# Fitting a minibinder to guanine deaminase

A protein surface that mixes charged and greasy side chains poses two problems at once. Its hydrophobic groups favor being covered, but any charged group covered along with them loses its water and needs a partner in return. This site on guanine deaminase is such a surface, with methionines and an isoleucine lying among aspartates, glutamates and lysines.

Target sequence: MMYMDIAADEAYKGIRNGEGGPFGAVIVRDGEMIGKGHNRVLADHDPTMHGEVAAIRDACKNIGSHDLSGCTLYTTAYPCPMCLSAAMWANISRIVYGCTAHDTAEIGFRDEDFYTALKNGMEIIPLECEQREDCLKVFEEYCKLKGKRY

Starting binder sequence: MKTKAEIIRDLNELEDKLLKKYSPENLKEGIDVWNEATGKLYRELRKVEDVSIDEAIEIMASMTKRFVKRLKA

Here is the predicted structure of the unmutated complex.
Amino acid sequence: MMYMDIAADEAYKGIRNGEGGPFGAVIVRDGEMIGKGHNRVLADHDPTMHGEVAAIRDACKNIGSHDLSGCTLYTTAYPCPMCLSAAMWANISRIVYGCTAHDTAEIGFRDEDFYTALKNGMEIIPLECEQREDCLKVFEEYCKLKGKRY
Amino acid sequence: MKTKAEIIRDLNELEDKLLKKYSPENLKEGIDVWNEATGKLYRELRKVEDVSIDEAIEIMASMTKRFVKRLKA
């Protein structure tokens, strides 16, 4: 409850300052807020700076780690596929959302369209493979360096 | 309408009440009750004329951090 109210207040700050769309989020670990953010797509000229991405980046910076295992993401709207994937990469344990993807679509954002395209296997952006053997050599070097997986 | 000082007093009273009821053995329950109970107090705090949204958030984060630390003690 409190954390969704904080997420909404983040969203209000963003839209009142013209920084981006009406989306805010907080990251909570063990009942304590460790990160927060709101959409800054317009302010930062960054199409990836959704409320959830901003909150994840803030939390990771504050704790000095990429790993948000055991954390809960409170977000004012159902995460788009990019933000859901960002949460998965961060190992977030739970997401609590307010508005649905349909609610977001009704105000003109494309989240629901992206889910439909991904679910139906639709080819949205042409994908072309080139120089696979050369690029595999980069992977070989990472393995020789005993690089971490995350 | 409550003042900032009155809301902080209410938060302190809630903290003292919950520390008598909860301990490290039921830490999660104590934190859940705190976060639920403080939701109304946050809404009151962000309505105080001289308290910005950022200040209201910082007060709640600081008070929650203190509560969790004392609950673990």
């Amino acid at each position: 409850m409190m954390y969704m109210d904080i997420a909404a207040d983040e969203a209000y700050k963003g839209i009142r300052n013209g920084e981006g769309g009406p989306f805010g989020a907080v990251i909570v670990r063990d009942g304590e807020m460790i990160g927060k953010g709101h959409n800054r797509v317009l302010a930062d000229h960054d199409p990836t700076m959704h409320g959830e991405v901003a909150a994840i980046r803030d939390a990771c910076k504050n704790i000095g780690s990429h790993d948000l295992s055991g954390c809960t993401l409170y977000t004012t709207a159902y995460p788009c596929p990019m933000c859901l994937s960002a949460a998965m990469w961060a190992n977030i344990s739970r997401i609590v959302y307010g508005c649905t993807a349909h609610d977001t679509a009704e105000i003109g954002f494309r989240d629901e369209d992206f889910y439909t395209a991904l679910k139906n296997g639709m080819e949205i952006i042409p994908l072309e493979c080139e120089q696979r053997e050369d690029c595999l050599k980069v992977f070989e070097e990472y393995c020789k360096l005993k690089g971490k997986r995350y | 309408m409550k003042t900032k000082a009155e809301i902080i007093r209410d938060l302190n009273e809630l903290e003292d009440k919950l520390l008598k009821k909860y301990s490290p053995e039921n830490l999660k329950e104590g934190i859940d009750v705190w976060n639920e109970a403080t939701g109304k107090l946050y809404r009151e705090l962000r309505k105080v004329e001289d308290v910005s949204i950022d200040e209201a958030i910082e007060i709640m984060a600081s008070m929650t951090k203190r509560f969790v630390k004392r609950l673990k003690a």

All structures here were computed, and each binding outcome is a prediction drawn from a modeled interface, with nothing measured.

The 73-residue binder met the target with its second and third helices. Across from them lay a helical stretch from target Met2 to Lys13, a loop carrying Asp30 and Gly31, and strand residues including Glu32 and Lys36. In each trial, a script made one replacement in the running best, initially the starting design.

## Ile31 to Tyr

The modeled interface after replacing Ile31 with Tyr was plausibly more stable. On the binder's second helix, isoleucine had rested against target Gly31. Tyrosine also covered Asp30 and hydrogen-bonded to its backbone, while binder Asn35 gained backbone bonds to target Met2 and Tyr3. A flat ring with a polar tip may suit this loop, where glycine leaves the backbone exposed. The variant became the running best.

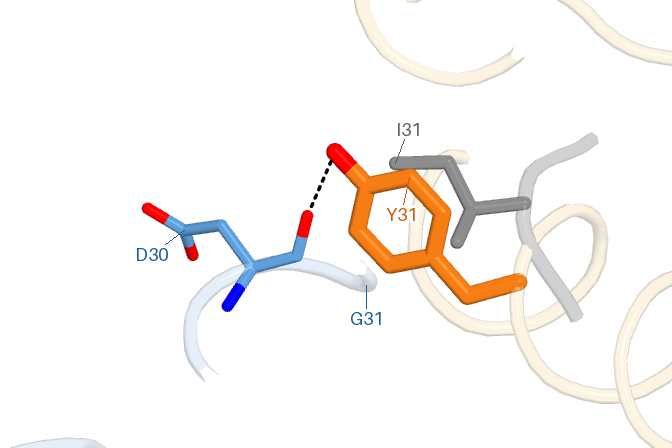
Ile31 to Tyr beside target Asp30 and Gly31, with the old side chain gray, the new one orange and target residues blue. The close-ups each come from a single predicted structure, whose polar contacts are dashed; the text counts only contacts that most of the models share.

## Ile57 to Val

For the Ile57 to Val variant, we'd expect binding roughly on par with the running best's. Valine is one carbon shorter, yet from the third helix it still reached target Ile6 and Lys36, apparently preserving enough hydrophobic contact. Ile57 stayed.

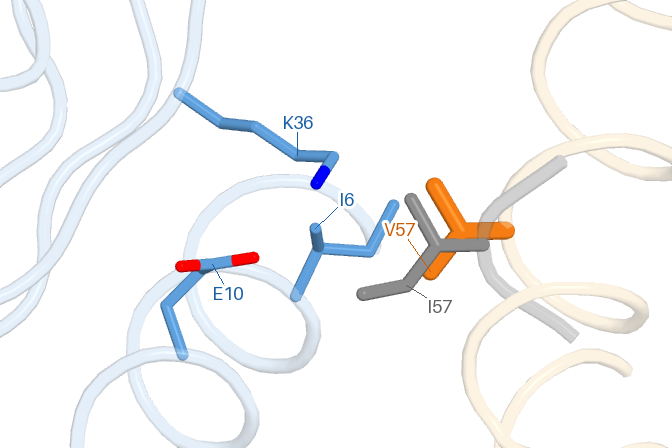
Ile57 to Val, with target Ile6, Glu10 and Lys36.

## Lys72 to Arg

Bearing Arg in place of Lys72, the binder was predicted to bind with about the same strength. Lysine, near the end of the third helix, had formed a salt bridge with target Asp30, which arginine hardly reached. That bridge seemed to contribute little, and the replacement was not kept.

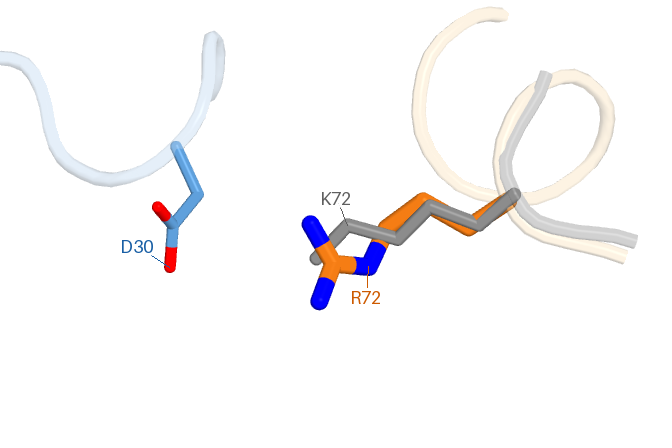
Lys72 to Arg near target Asp30.

## Tyr42 to Ser

Per the model, binding after Tyr42 to Ser fell far below the running best's. From the second helix, tyrosine had lain across target Asp5, Ile6 and Asp9, hydrogen-bonding to the last. The serine variant could not be placed reliably on the target. Serine has a hydroxyl too, but presumably lacked the reach and surface to replace the ring.

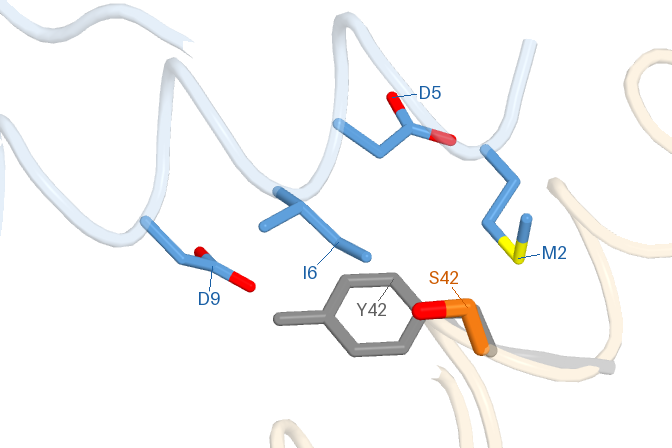
Tyr42 to Ser overlaid on the earlier design's pose, with target Met2, Asp5, Ile6 and Asp9.

## Arg46 to Asp

Replacing Arg46 with Asp yielded a binder predicted to grip far less firmly. One turn beyond Tyr42, arginine had leaned on target Asp9 and formed a salt bridge with it. No dependable binding arrangement emerged for the variant, probably because that attraction was gone and two negative charges would now face each other.

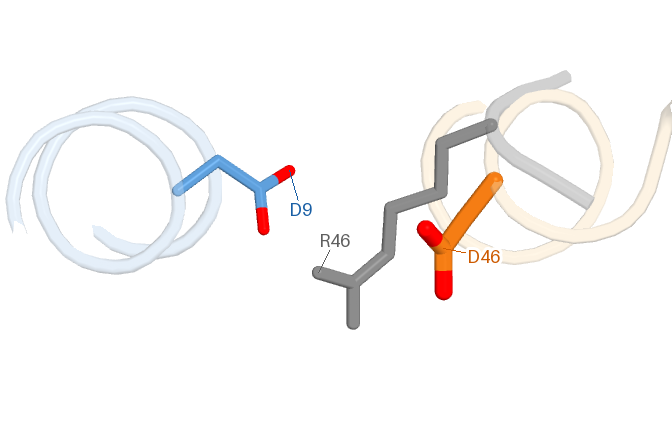
Arg46 to Asp superimposed on the earlier design's pose, beside target Asp9.

## Tyr42 to Trp

The computed interface after Tyr42 to Trp was plausibly much less stable, and the model could not settle on a position for the binder. Tryptophan is aromatic, but its wider ring system may not fit against target Asp5 and Ile6, and it has no hydroxyl to offer Asp9.

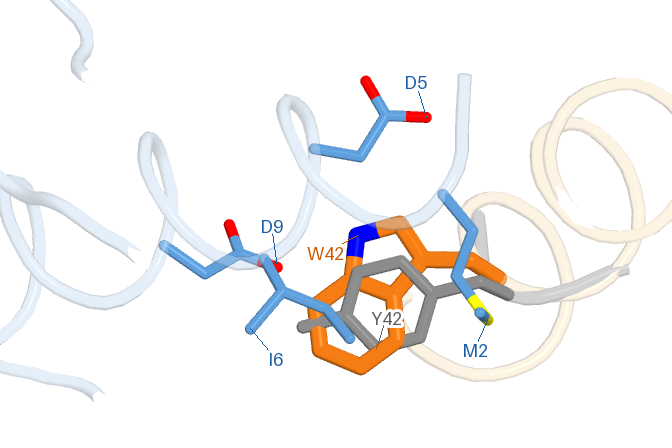
Tyr42 to Trp laid onto the earlier design's pose, with target Met2, Asp5, Ile6 and Asp9.

## Arg46 to Ala

For the Arg46 to Ala variant, we'd expect far weaker binding than the running best's. Its placement on the target was uncertain. Alanine removed the salt bridge to target Asp9 without adding a negative charge, suggesting that losing arginine was costly even with no repulsion involved.

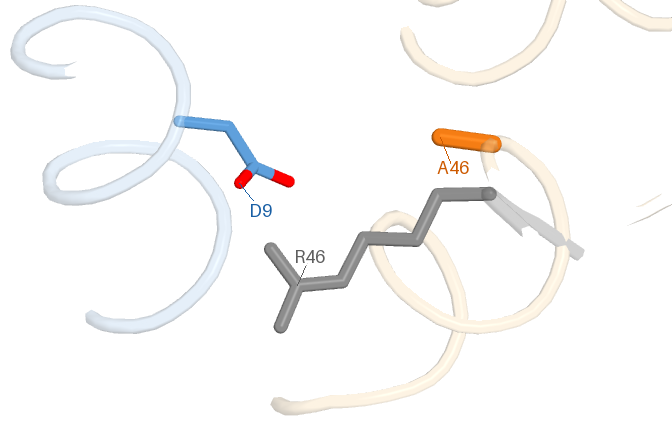
Arg46 to Ala overlaid on the earlier design's pose, beside target Asp9.

## Lys65 to Arg

With Lys65 changed to Arg, the binder's predicted strength was essentially unchanged. Both side chains lay against target Glu32 from the third helix, and neither formed a salt bridge with it. One long, positive residue seemed to serve as well as the other, and Lys65 remained.

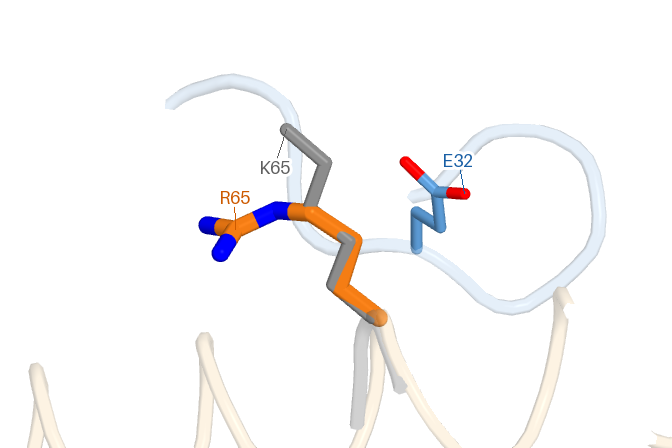
Lys65 to Arg next to target Glu32.

## Tyr42 to Phe

Per the model, binding after Tyr42 to Phe moved downward. Phenylalanine still covered target Asp5 and Ile6 and also touched Met2, but lost both the packing and the hydrogen bond with Asp9. Binder Arg46 stopped packing against Asp9 too. The drop was milder than with serine or tryptophan, suggesting that a ring of this size supported the fit and the hydroxyl added to it. Tyr42 stayed.

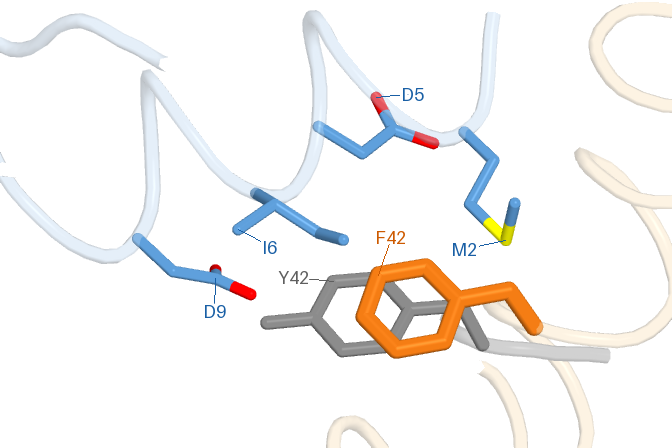
Tyr42 to Phe among target Met2, Asp5, Ile6 and Asp9.

## Tyr31 to Gln

Replacing Tyr31 with Gln yielded a binder expected to grip less firmly than the running best. Glutamine kept the hydrogen bond to the backbone of target Asp30 and still touched Asp30 and Gly31, so these contacts did not explain the loss. Since tyrosine outdid both isoleucine and glutamine, its broad, rigid ring may have mattered.

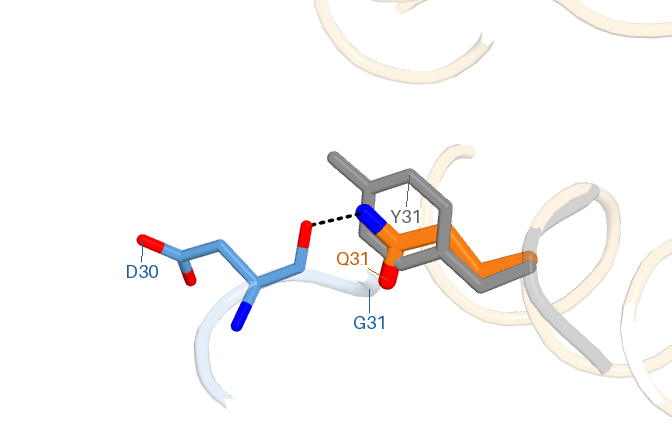
Tyr31 to Gln against target Asp30 and Gly31.

## Lys72 to Gln

The modeled interface after Lys72 to Gln was plausibly as stable as before. Neutral glutamine gave up the salt bridge and scarcely met target Asp30. As with arginine, the bridge appeared dispensable, perhaps because water competes well for charges at an interface's edge. The running best was unchanged.

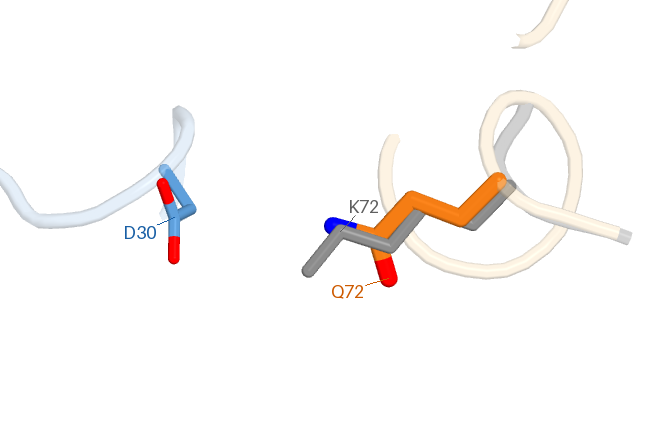
Lys72 to Gln near target Asp30.

## Thr38 to Glu

For the Thr38 to Glu variant, we'd expect much weaker binding. Threonine, on the second helix, had sat against target Met2, whereas the variant had no convincing bound arrangement. Glutamate likely pushed a longer, charged group against a greasy side chain that could not compensate for its lost water.

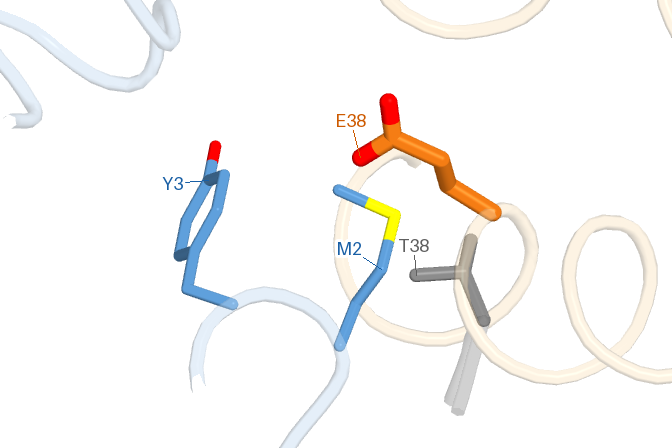
Thr38 to Glu on the earlier design's pose, with target Met2 and Tyr3.

## Asn35 to Trp

Bearing Trp in place of Asn35, the binder was predicted to bind far less strongly. Asparagine had nestled against target Met1 and Tyr3 and hydrogen-bonded to the backbone of Met2 and Tyr3. The model found no reliable fit for the variant. A bulky ring could hardly reproduce the amide's bonds and may have crowded the start of the target chain.

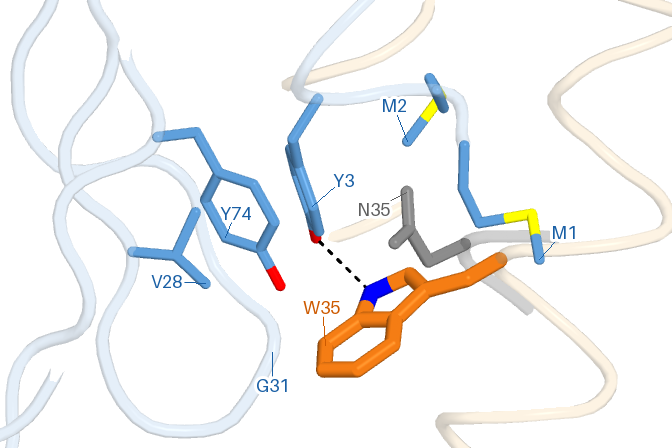
Asn35 to Trp superimposed on the earlier design's pose, with target Met1, Met2, Tyr3, Val28, Gly31 and Tyr74.

## Ile53 to Met

Per the model, binding after Ile53 to Met moved sharply upward. On the third helix, isoleucine had touched target Asp9 and Lys13, and methionine added Glu10. Its longer, flexible chain may have settled better along the carbon portions of these charged residues.

Other contacts shifted too. Binder Asn35 gained a hydrogen bond to target Tyr74, and binder Tyr31 switched its bond from the backbone of Asp30 to the side chain. Binder Asp54 lost its salt bridge with Lys13, and Arg46 kept its bridge to Asp9 but no longer packed there. The variant became the running best.

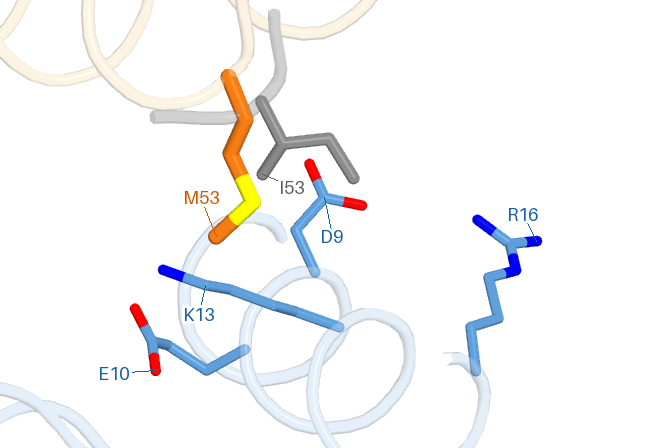
Ile53 to Met, with target Asp9, Glu10, Lys13 and Arg16.

## Asn35 to Asp

Replacing Asn35 with Asp yielded a binder predicted to grip much less firmly. Aspartate retained the contacts with target Met1, Met2 and Tyr3, backbone bonds included, but lost the hydrogen bond to Tyr74. Binder Met53 also slipped off target Glu10. The two side chains are nearly the same shape, so the likely costs were a charge in a snug spot and the missing amide donor.

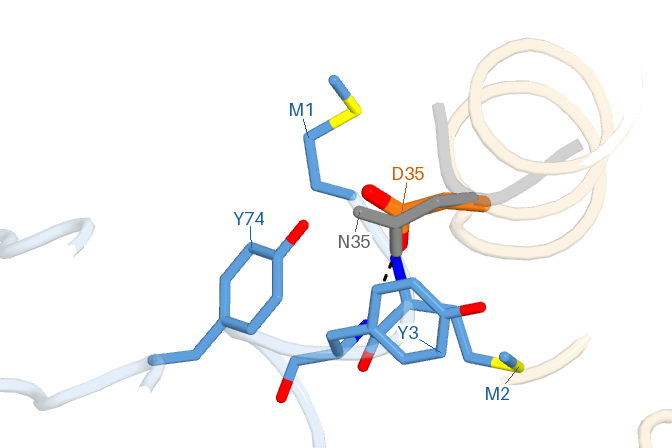
Asn35 to Asp among target Met1, Met2, Tyr3 and Tyr74.

## Arg43 to Ile

The computed interface after Arg43 to Ile was plausibly far less stable. Arginine, next to Tyr42, had packed against target Asp5 and formed a salt bridge with it. The variant lacked a trustworthy docked position, perhaps because a short hydrocarbon left that carboxylate without its partner.

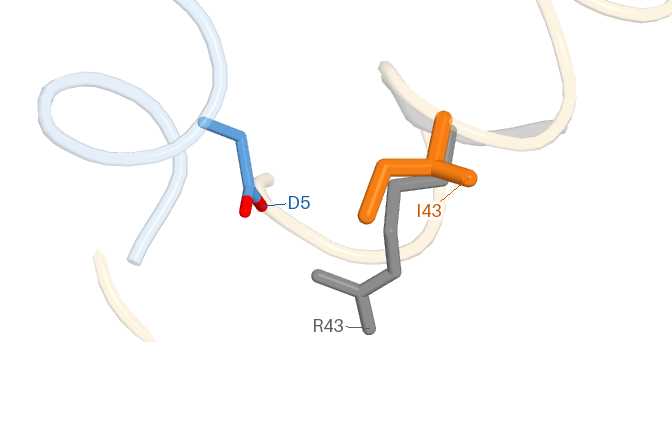
Arg43 to Ile laid onto the earlier design's pose, beside target Asp5.

## Ile57 to Asn

For the Ile57 to Asn variant, we'd expect binding far weaker than the running best's. Isoleucine had covered target Ile6 and Lys36, but with asparagine the binder's position became uncertain. Because the smaller valine had been tolerated, polarity was a likelier problem than size.

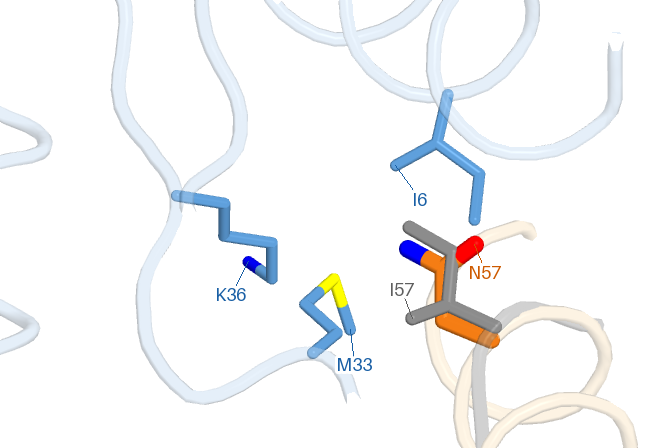
Ile57 to Asn overlaid on the earlier design's pose, with target Ile6, Met33 and Lys36.

## Pro24 to Ala

With Pro24 changed to Ala, the binder was predicted to bind more strongly. Neither residue made lasting contact with the target from this binder loop, so contacts did not explain the gain. Freeing the backbone from proline's ring might have helped the second helix settle, though that is speculation. The variant became the running best.

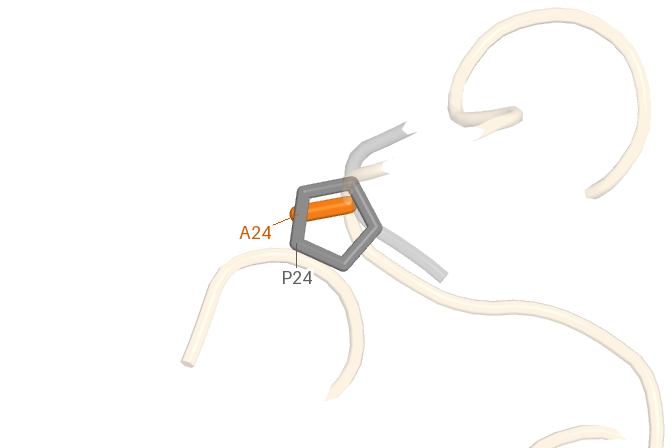
Pro24 to Ala, with no target residue near enough to be drawn.

## Asn35 to Asp, with Ala24 in place

Per the model, binding after Asn35 to Asp fell far below that of the Ala24-bearing running best. Aspartate again held the contacts with target Met1, Met2 and Tyr3 while losing the bond to Tyr74. This time binder Met53 stayed on Glu10, which pointed to the chemistry at position 35 itself as the cause. Asn35 was retained.

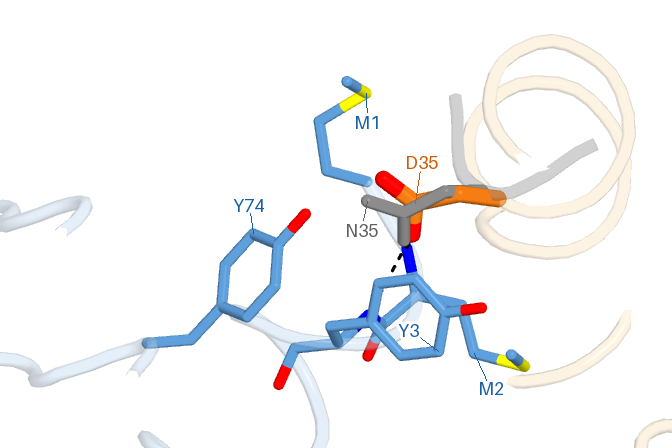
Asn35 to Asp in the Ala24 design, with target Met1, Met2, Tyr3 and Tyr74.

## What this target wants from a binder

The best design overall carried Ile31 to Tyr, Ile53 to Met and Pro24 to Ala, and was predicted to bind far better than the starting design.

Final binder sequence: MKTKAEIIRDLNELEDKLLKKYSAENLKEGYDVWNEATGKLYRELRKVEDVSMDEAIEIMASMTKRFVKRLKA

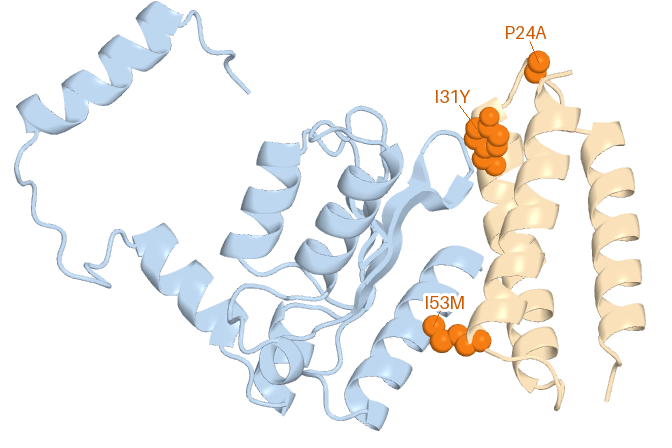
The final complex, with the target pale blue, the binder pale orange and side chains that differ from the start as orange spheres.

The predictions favor a second helix that pairs closely with the target's acids. Binder Arg43 and Arg46 supplied positive partners for target Asp5 and Asp9, while Tyr42 offered both a ring to cover Ile6 and a hydroxyl for Asp9. Further along this face, they favor a compact, neutral amide at binder position 35 for the target's exposed backbone and Tyr74, a small uncharged residue at 38 against Met2, and tyrosine at 31 over the Asp30–Gly31 loop.

On the third helix, they favor hydrophobic side chains: flexible methionine at 53 along target Asp9, Glu10 and Lys13, and isoleucine or valine at 57 against Ile6 and Lys36. Binder positions 65 and 72 tolerated the replacements tried, and alanine was preferred to proline at 24, away from the interface.

The predictions argue against negative charge at binder positions 35, 38 and 46, tryptophan at 35 or 42, a polar residue at 57, and stripping away either arginine or the ring or hydroxyl of Tyr42.